# A nanobody against a PVC group ester cyclase

The binder covers a patch of a PVC group ester cyclase where a helix near the N-terminus lies beside the edge of a beta strand. The helix offers charged and nonpolar side chains, and the strand offers backbone for hydrogen bonding.

Target sequence: MSEANKALVRRYYAEAMGDLSGIGQLVTNTFVDHHMPPDLPPGPEGVRRFFKDVLGGIFSGLKIEIEFMLAEGDKVDCHFVVTVKHIGDFGDIKARGNVIHLPAISTFRIENGKLAEAWEIYDKDSLLQQMRA

Starting nanobody (VHH, 121 residues): QVQLQESGGGLVQAGGSLRLSCAASGRISSMNEMGWYRQAPGKERELVATIIADWIIEYADSVRGRFTIARDNAKNTVYLQMNSLNPEDTAVYYCNALPYSSSSPESDSYWGQGTQVTVSS

Predicted structure:
Amino acid sequence: MSEANKALVRRYYAEAMGDLSGIGQLVTNTFVDHHMPPDLPPGPEGVRRFFKDVLGGIFSGLKIEIEFMLAEGDKVDCHFVVTVKHIGDFGDIKARGNVIHLPAISTFRIENGKLAEAWEIYDKDSLLQQMRA
Amino acid sequence: QVQLQESGGGLVQAGGSLRLSCAASGRISSMNEMGWYRQAPGKERELVATIIADWIIEYADSVRGRFTIARDNAKNTVYLQMNSLNPEDTAVYYCNALPYSSSSPESDSYWGQGTQVTVSS
Repeated sequence: MSEANKALVRRYYAEAMGDLSGIGQLVTNTFVDHHMPPDLPPGPEGVRRFFKDVLGGIFSGLKIEIEFMLAEGDKVDCHFVVTVKHIGDFGDIKARGNVIHLPAISTFRIENGKLAEAWEIYDKDSLLQQMRA
Repeated sequence: QVQLQESGGGLVQAGGSLRLSCAASGRISSMNEMGWYRQAPGKERELVATIIADWIIEYADSVRGRFTIARDNAKNTVYLQMNSLNPEDTAVYYCNALPYSSSSPESDSYWGQGTQVTVSS
């Protein structure tokens, strides 16, 4: 069961960074990521809007190297480094094409073989410093 | 139906390099997880590296920094570049492909026949 839950997390990131067409098979209709803007709808539509419209307006060329995952019960904790290119303005920070390497941690709750809930932590100061470099 | 063909194994000195290839035929796309596992005598098969498309990558801790997985999506072929080999890397290396709808890599994967890698001291 834990290897299946880890595989589900890998597929989620692959779809999120691809064309998002398969995301409806990976997340529940009530899926909530607590780090996403609260005005997005739950479930696949919220995920699609977040990656396509919110993140896609700021970053491109996303790649993830997973450092490790821990799985217990209905939870998976994923430690990874995301690499992105800064392509869209973020507040008063102008995009200059910087390549950003950002360590992050995501935790997912799985329900009936789909992602139901997520939490995210990353080093925002490091992100801002790399964007301004 | 998916068939996997590994190549590139062999005998190499410690510190040396090998490059494994795995060609997939049948119904498989860039969004299917492919990867490499290995099994040493008397040990369980263990993950070495996985890749989806060319943007989601995972390595076992024991190989991180020494091995690189890559994928040619047009050819449905994955590669494992193995550098700085040591005797503990000696094992049969298996390529796998996980059907997209599958939830269990070990029970649901298509597996190759394996290729032997032997690292002498």

All structures and outcomes here are model predictions, and none has been measured in the lab. Residues are numbered sequentially along each chain, without an antibody numbering scheme. Every mutation is in the binder and is made on the running best, initially the starting design.

At the start, binder residues W55 and I57 in CDR2 pair their backbone with target I64 and I66, while binder I52 and I56 rest on the helix around target A14. Binder E33 and E58 form salt bridges with target R10, and CDR3 reaches target R11 and E15.

## CDR2 along the helix and strand

Here E58->Y is examined. Predicted binding is greatly enhanced by it. The glutamate bridges to target R10 and lies against target I66, whereas the tyrosine keeps only the I66 contact. Binder I52 and Y100 gain packing on target R11. An aromatic ring may cover isoleucine well enough to outweigh the lost charge pair, especially with binder E33 still serving R10. This variant becomes the running best.

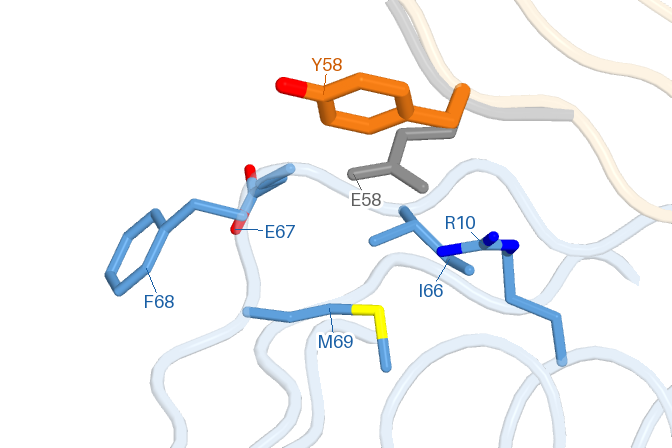
E58->Y is shown near target R10 and I66, with the old side chain gray, the new one orange and target residues blue. Here and below, any dashes link polar atoms that lie close in one sampled model; the text goes by what most predictions agree on, which may be fewer bonds.

W55->F + I57->Y yields a binder predicted to grip the target much less firmly than the running best. Backbone pairing with the strand survives, but F55 loses the hydrogen bond to the backbone of target A14 and the contact with target G18. Phenylalanine lacks tryptophan's ring NH, which may matter, although Y57 also gives up packing on target K63 and could share the blame.

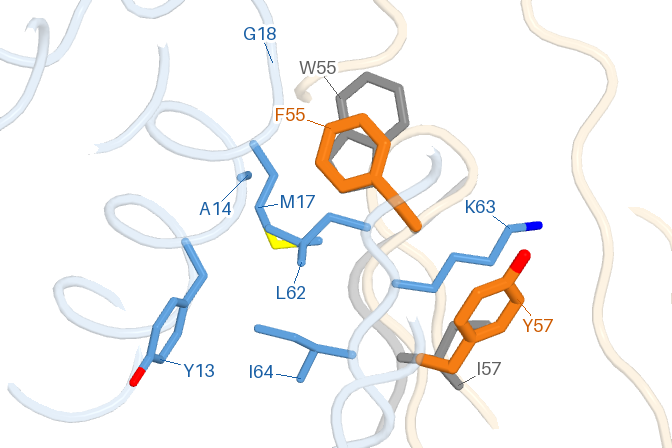
W55->F + I57->Y is shown with target A14, M17, G18, K63 and I64.

W55->D + I57->T + S101->R is computed to be strongly unfavorable for binding. The variant has no reliable placement on the target, so its contacts cannot be read. Aspartate puts a charge where tryptophan covers target M17, and in CDR3 arginine brings positive charge close to target R11. Either could be costly, and the effect of T57 cannot be separated from theirs.

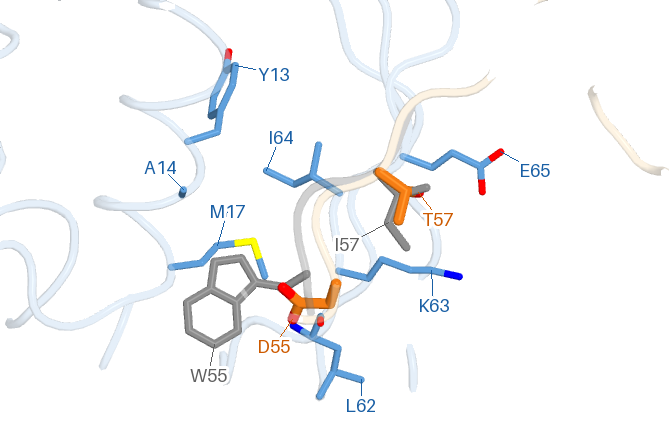
W55->D and I57->T are shown near target M17, K63 and I64, with the variant laid onto the earlier design's pose.

I52->P + Y58->F, compared with the running best, is predicted to reduce affinity sharply. No dependable binding mode emerges. Binder I52 normally lies across target R10, R11 and A14, and proline would shorten that contact and constrain the CDR2 backbone. This seems more disruptive than removing the hydroxyl of Y58, but neither mutation is tried alone.

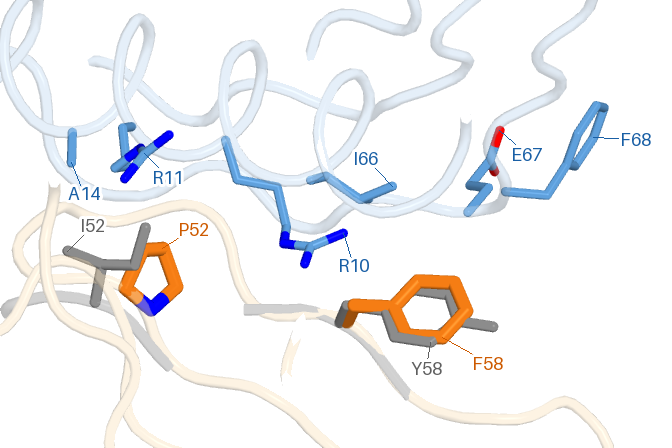
I52->P + Y58->F is shown near target R10, A14 and I66, with the variant laid onto the earlier design's pose.

## The loops around the helix

Here E33->L + L98->F + P105->S is examined. Modelled binding is greatly diminished, and the pose becomes uncertain. In CDR1, leucine cannot replace the salt bridge from E33 to target R10, which is a plausible cause. The CDR3 mutations also add bulk near target A7 and remove a proline that rests on target A4.

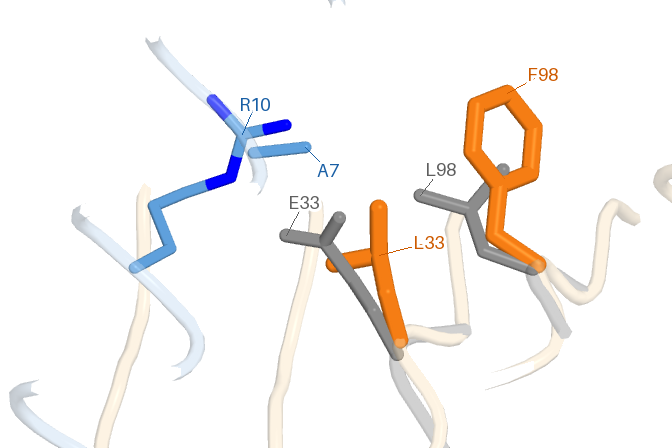
E33->L and L98->F are shown near target A7 and R10, with the variant laid onto the earlier design's pose.

I56->V yields a binder expected to grip the target more firmly than the running best. Valine keeps the contacts with target Y13 and A14 and drops the one with target I64. A lost contact does not explain a gain, though a smaller branched side chain may sit more easily between helix and strand. V56 is carried forward along with Y58.

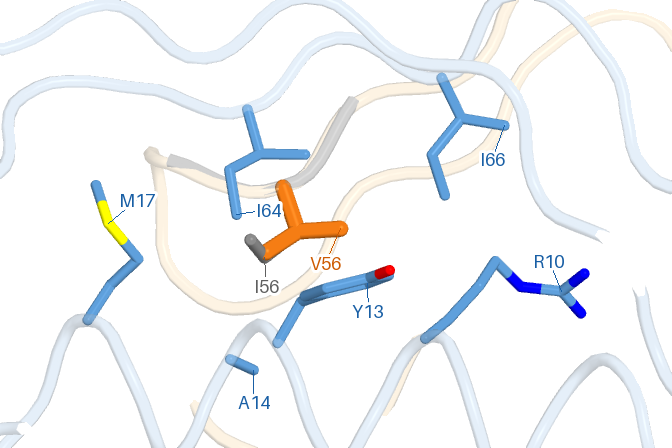
I56->V is shown among target Y13, A14, M17 and I64.

S29->N is predicted to be roughly neutral for binding. Neither residue makes a lasting contact with the target from this CDR1 position, so exchanging one small polar side chain for another probably changes little. The mutation is not kept.

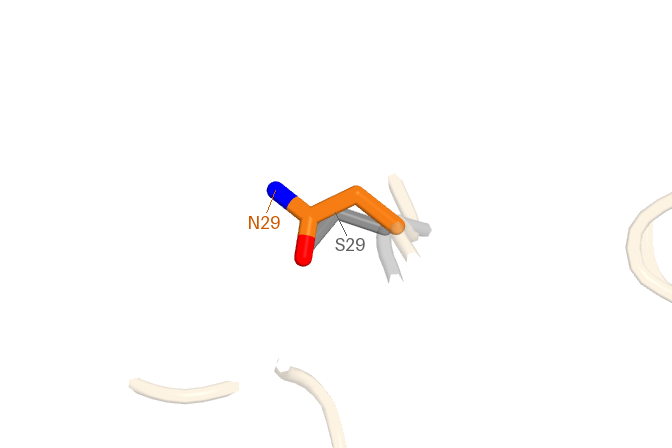
S29->N is shown with no target residue close enough to be drawn.

## The strand edge

I57->T, compared with the running best, is predicted to preserve affinity. Threonine makes the same backbone hydrogen bonds to target I64 and I66, and binder framework residue R64 gains contacts with target I66 and E67. Both isoleucine and threonine are beta-branched and suit an extended strand, which may explain the tolerance. The running best keeps I57.

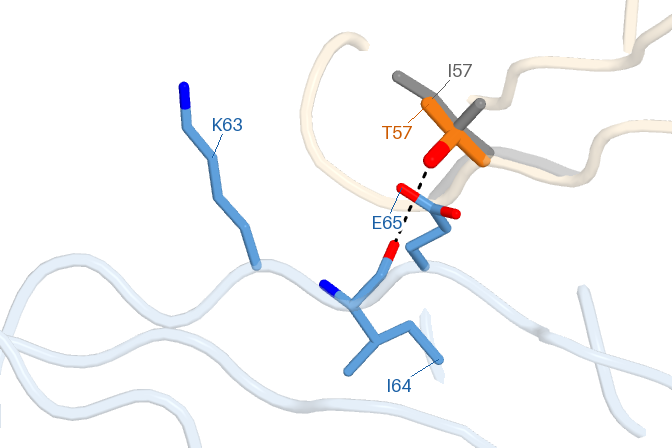
I57->T is shown beside target K63, I64 and E65.

Here N32->S + W55->I + Y58->E is examined. Computed binding is essentially unaffected. I55 keeps the backbone pairing and the contact with target M17, but loses those with target A14 and G18. E58 restores its salt bridge to target R10, binder P99 gains a backbone hydrogen bond to target R11, and position 32 stays clear of the target. Gains and losses may cancel, but tryptophan is evidently dispensable in this combination. The variant is not kept.

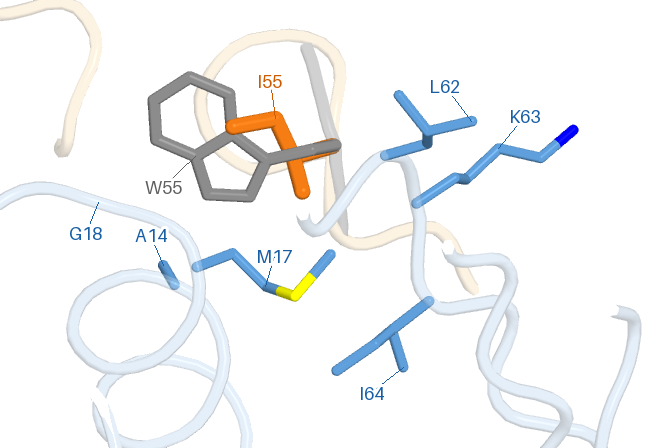
W55->I is shown with target A14, M17, G18 and I64.

## Around target R10 and R11

E33->W yields a binder predicted to grip the target far less firmly than the running best. No credible pose is found. The glutamate both lies against target R10 and pairs with its charge, whereas tryptophan is neutral and much larger. This single mutation shows that position 33 matters, probably through charge, fit or both.

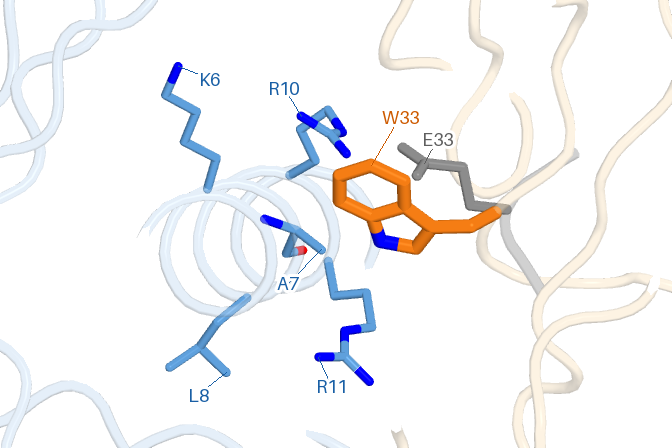
E33->W is shown near target A7, R10 and R11, with the variant laid onto the earlier design's pose.

N32->S + Y100->W is modelled as neutral for binding. In CDR3, Y100 only grazes target R11, while W100 lies against target R11, E15 and L26. Position 32 again makes no steady contact. The broader packing brings no clear gain, for reasons the contacts do not reveal, and the running best is unchanged.

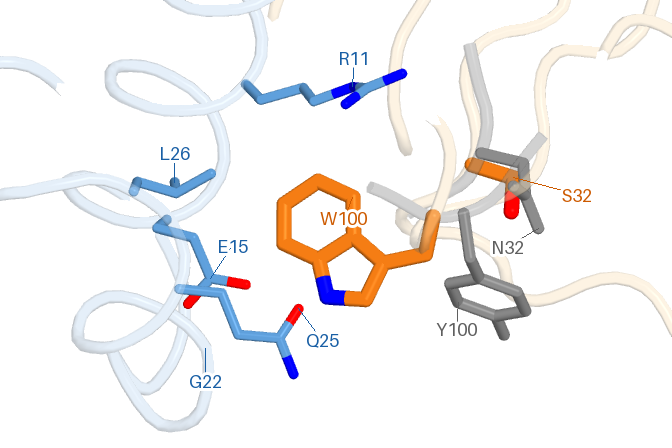
N32->S + Y100->W is shown with target R11, E15, Q25 and L26.

N32->S + T50->I + Y58->E, compared with the running best, is predicted to enhance affinity. In CDR2, T50 hardly reaches target R10, but I50 packs against it, while binder E33 loses its own packing there. E58 regains its salt bridge, P99 bonds through its backbone to target R11, and S32 stays out of contact.

Arginine has a nonpolar stem and a charged tip, so an isoleucine with nearby glutamates plausibly suits it. The earlier variant with S32 and E58 also changed W55, so the comparison does not isolate I50. All three mutations join V56 in the running best, which undoes the first mutation at position 58.

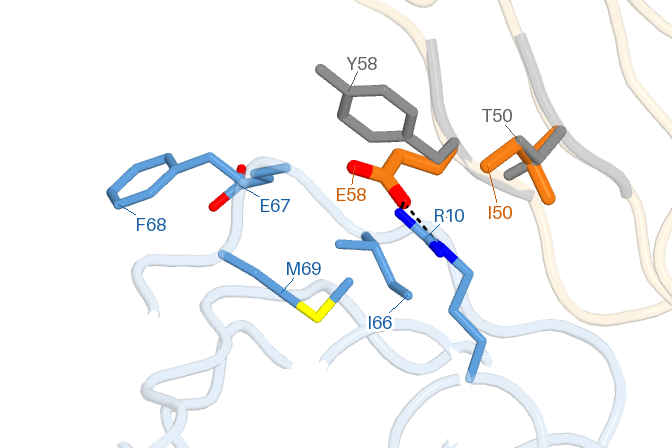
T50->I and Y58->E are shown near target R10 and I66.

## CDR2 and the neighboring CDR1

Here Y59->A is examined. Predicted binding is greatly diminished by it. Tyrosine lies against target E65, whereas alanine only brushes the strand. The pose shifts: binder W55 loses its hydrogen bonds to target A14 and I64, and binder V56 leaves target Y13. The ring therefore seems to brace CDR2 as a whole.

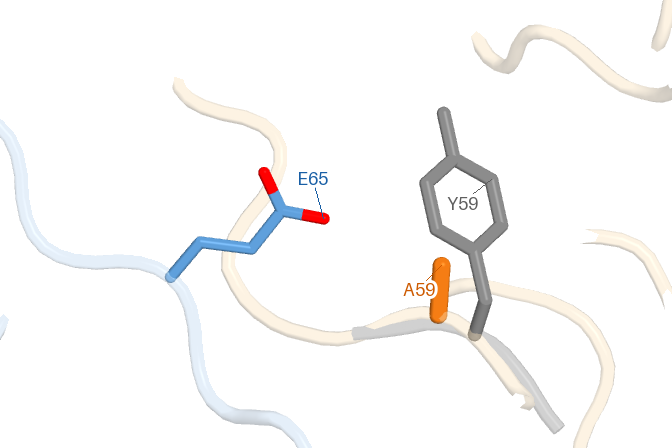
Y59->A is shown beside target E65.

E33->Q + E58->N + E106->D yields a binder expected to grip the target much less firmly than the running best. The model cannot settle on a pose. The amides remove the negative charges that pair with target R10, while E106 in CDR3 has no stable contact to lose. Glutamine is nearly the size of glutamate, so the result hints at a need for charge, though the mutations are not separated.

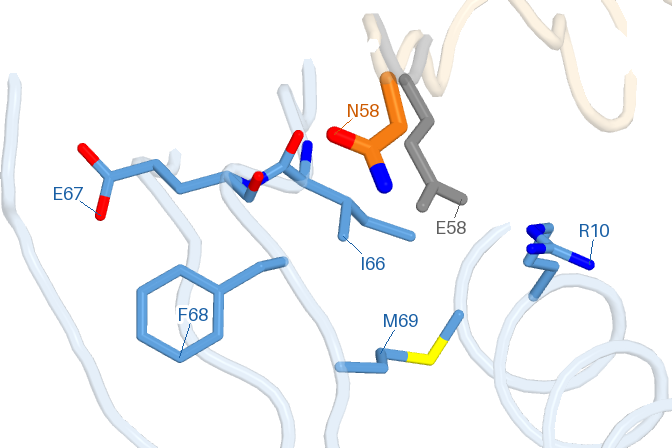
E58->N is shown near target R10 and I66, with the variant laid onto the earlier design's pose.

E33->Y + V56->W is predicted to be highly unfavorable for binding. Again the binder has no well-defined placement. Tyrosine removes a salt bridge to target R10, and tryptophan puts a large ring where valine fits against target Y13 and A14. Crowding at position 56 is plausible, but the change at 33 could be enough by itself.

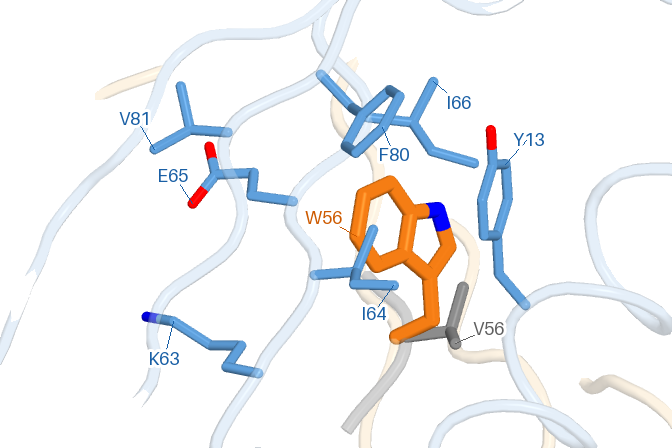
V56->W is shown near target Y13, I64 and I66, with the variant laid onto the earlier design's pose.

## The CDR3 side of the interface

P105->L, compared with the running best, is predicted to leave affinity about the same. Proline rests on target R11. Leucine keeps that contact, reaches target Q25 and forms a backbone hydrogen bond to it. The added contacts may be offset by the loss of proline's rigidity, and the mutation is not kept.

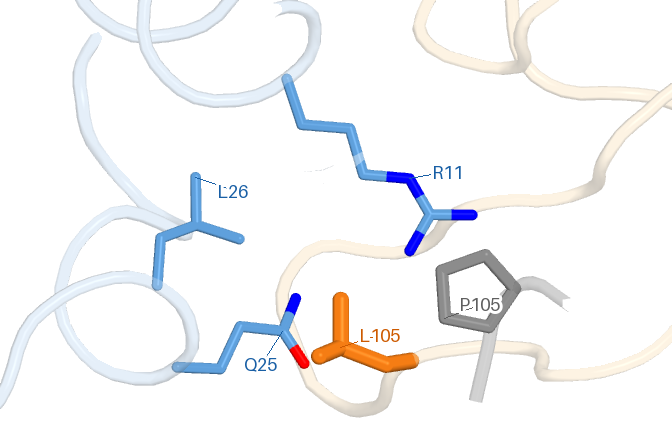
P105->L is shown with target R11, Q25 and L26, with the old binder laid onto the new pose.

Here I50->P + L98->I + P105->I is examined. Modelled binding is greatly diminished. P50 still touches target R10, I98 remains marginal, and I105 leaves target R11 and only skims target L8. Binder W55 loses its hydrogen bonds to target A14 and I64, and binder M31 trades packing on target E15 for a hydrogen bond to R11. Proline at the base of CDR2 may distort the loop, although the CDR3 mutations could contribute.

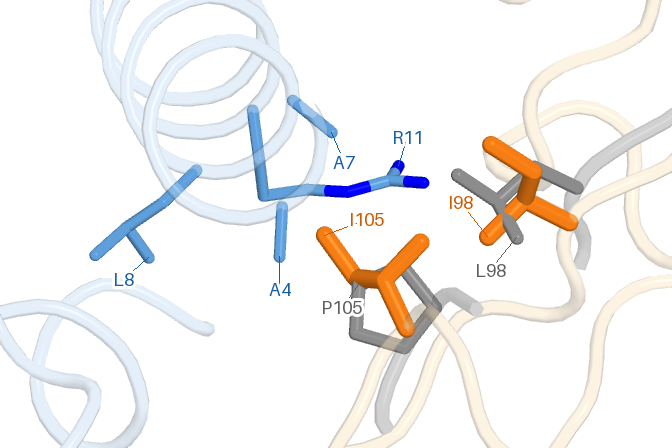
L98->I and P105->I are shown near target A7, L8 and R11.

I57->T + P105->I yields a binder predicted to grip the target more firmly than the running best. T57 keeps the strand pairing, and I105 only lightly touches target R11, Q25 and L26. The gains appear elsewhere in CDR3: Y100 meets target L26, S101 bonds through its backbone to target Q25, and S102 rests on target S21. Since I57->T alone is neutral in an earlier background, I105 may be letting the loop settle differently, but it is never tried alone. Both mutations are kept.

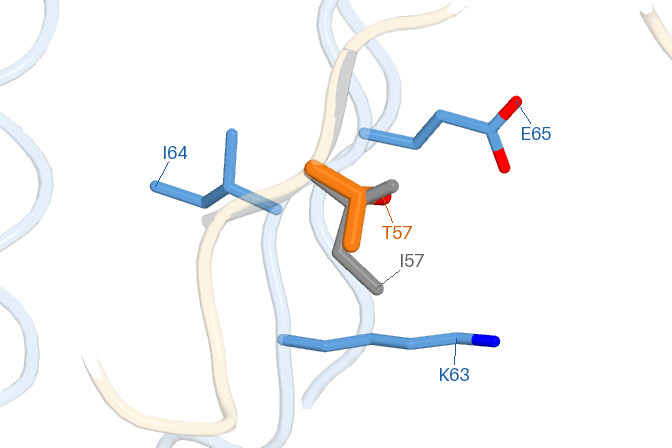
I57->T is shown next to target K63, I64 and E65.

## The whole interface

The best design overall is N32->S + T50->I + I56->V + I57->T + P105->I. It has a confidently modelled interface and is predicted to bind far better than the start.

Final sequence: QVQLQESGGGLVQAGGSLRLSCAASGRISSMSEMGWYRQAPGKERELVAIIIADWVTEYADSVRGRFTIARDNAKNTVYLQMNSLNPEDTAVYYCNALPYSSSSIESDSYWGQGTQVTVSS

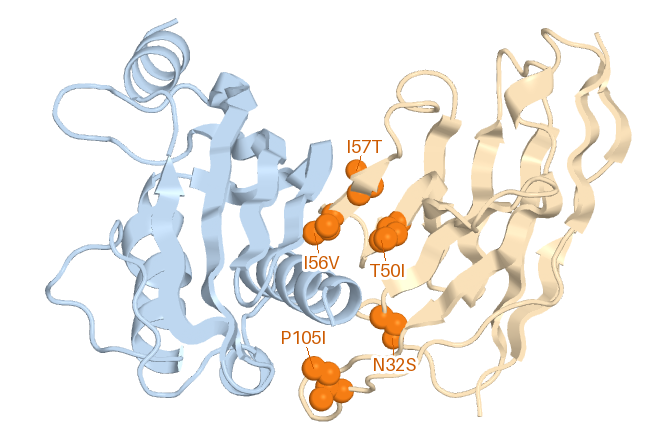
The final complex is shown with the target pale blue, the binder pale orange and the side chains that differ from the start as orange spheres.

The predictions favor a binder that pairs its CDR2 backbone with target I64 and I66. Binder position 57 accepts beta-branched isoleucine or threonine, and position 56 does best with a small valine against target Y13 and A14. Position 55 suits a hydrophobic side chain over target M17, with tryptophan the best supported. Binder Y59 appears to need its ring against target E65, which also forms a salt bridge with binder R64.

Around target R10, the predictions favor glutamate at binder position 33 and nonpolar packing from I50 and I52. Position 58 can cover target I66 with either tyrosine or glutamate, depending on its neighbors. CDR3 tolerates some variation as it spreads from target R11 toward S21, Q25 and L26, though extra contacts there do not always improve predicted affinity.

The clearest things to avoid are replacing binder E33 and trimming Y59 to alanine. Proline at 50 or 52, aspartate at 55 and tryptophan at 56 also look risky, although each appears only alongside other mutations.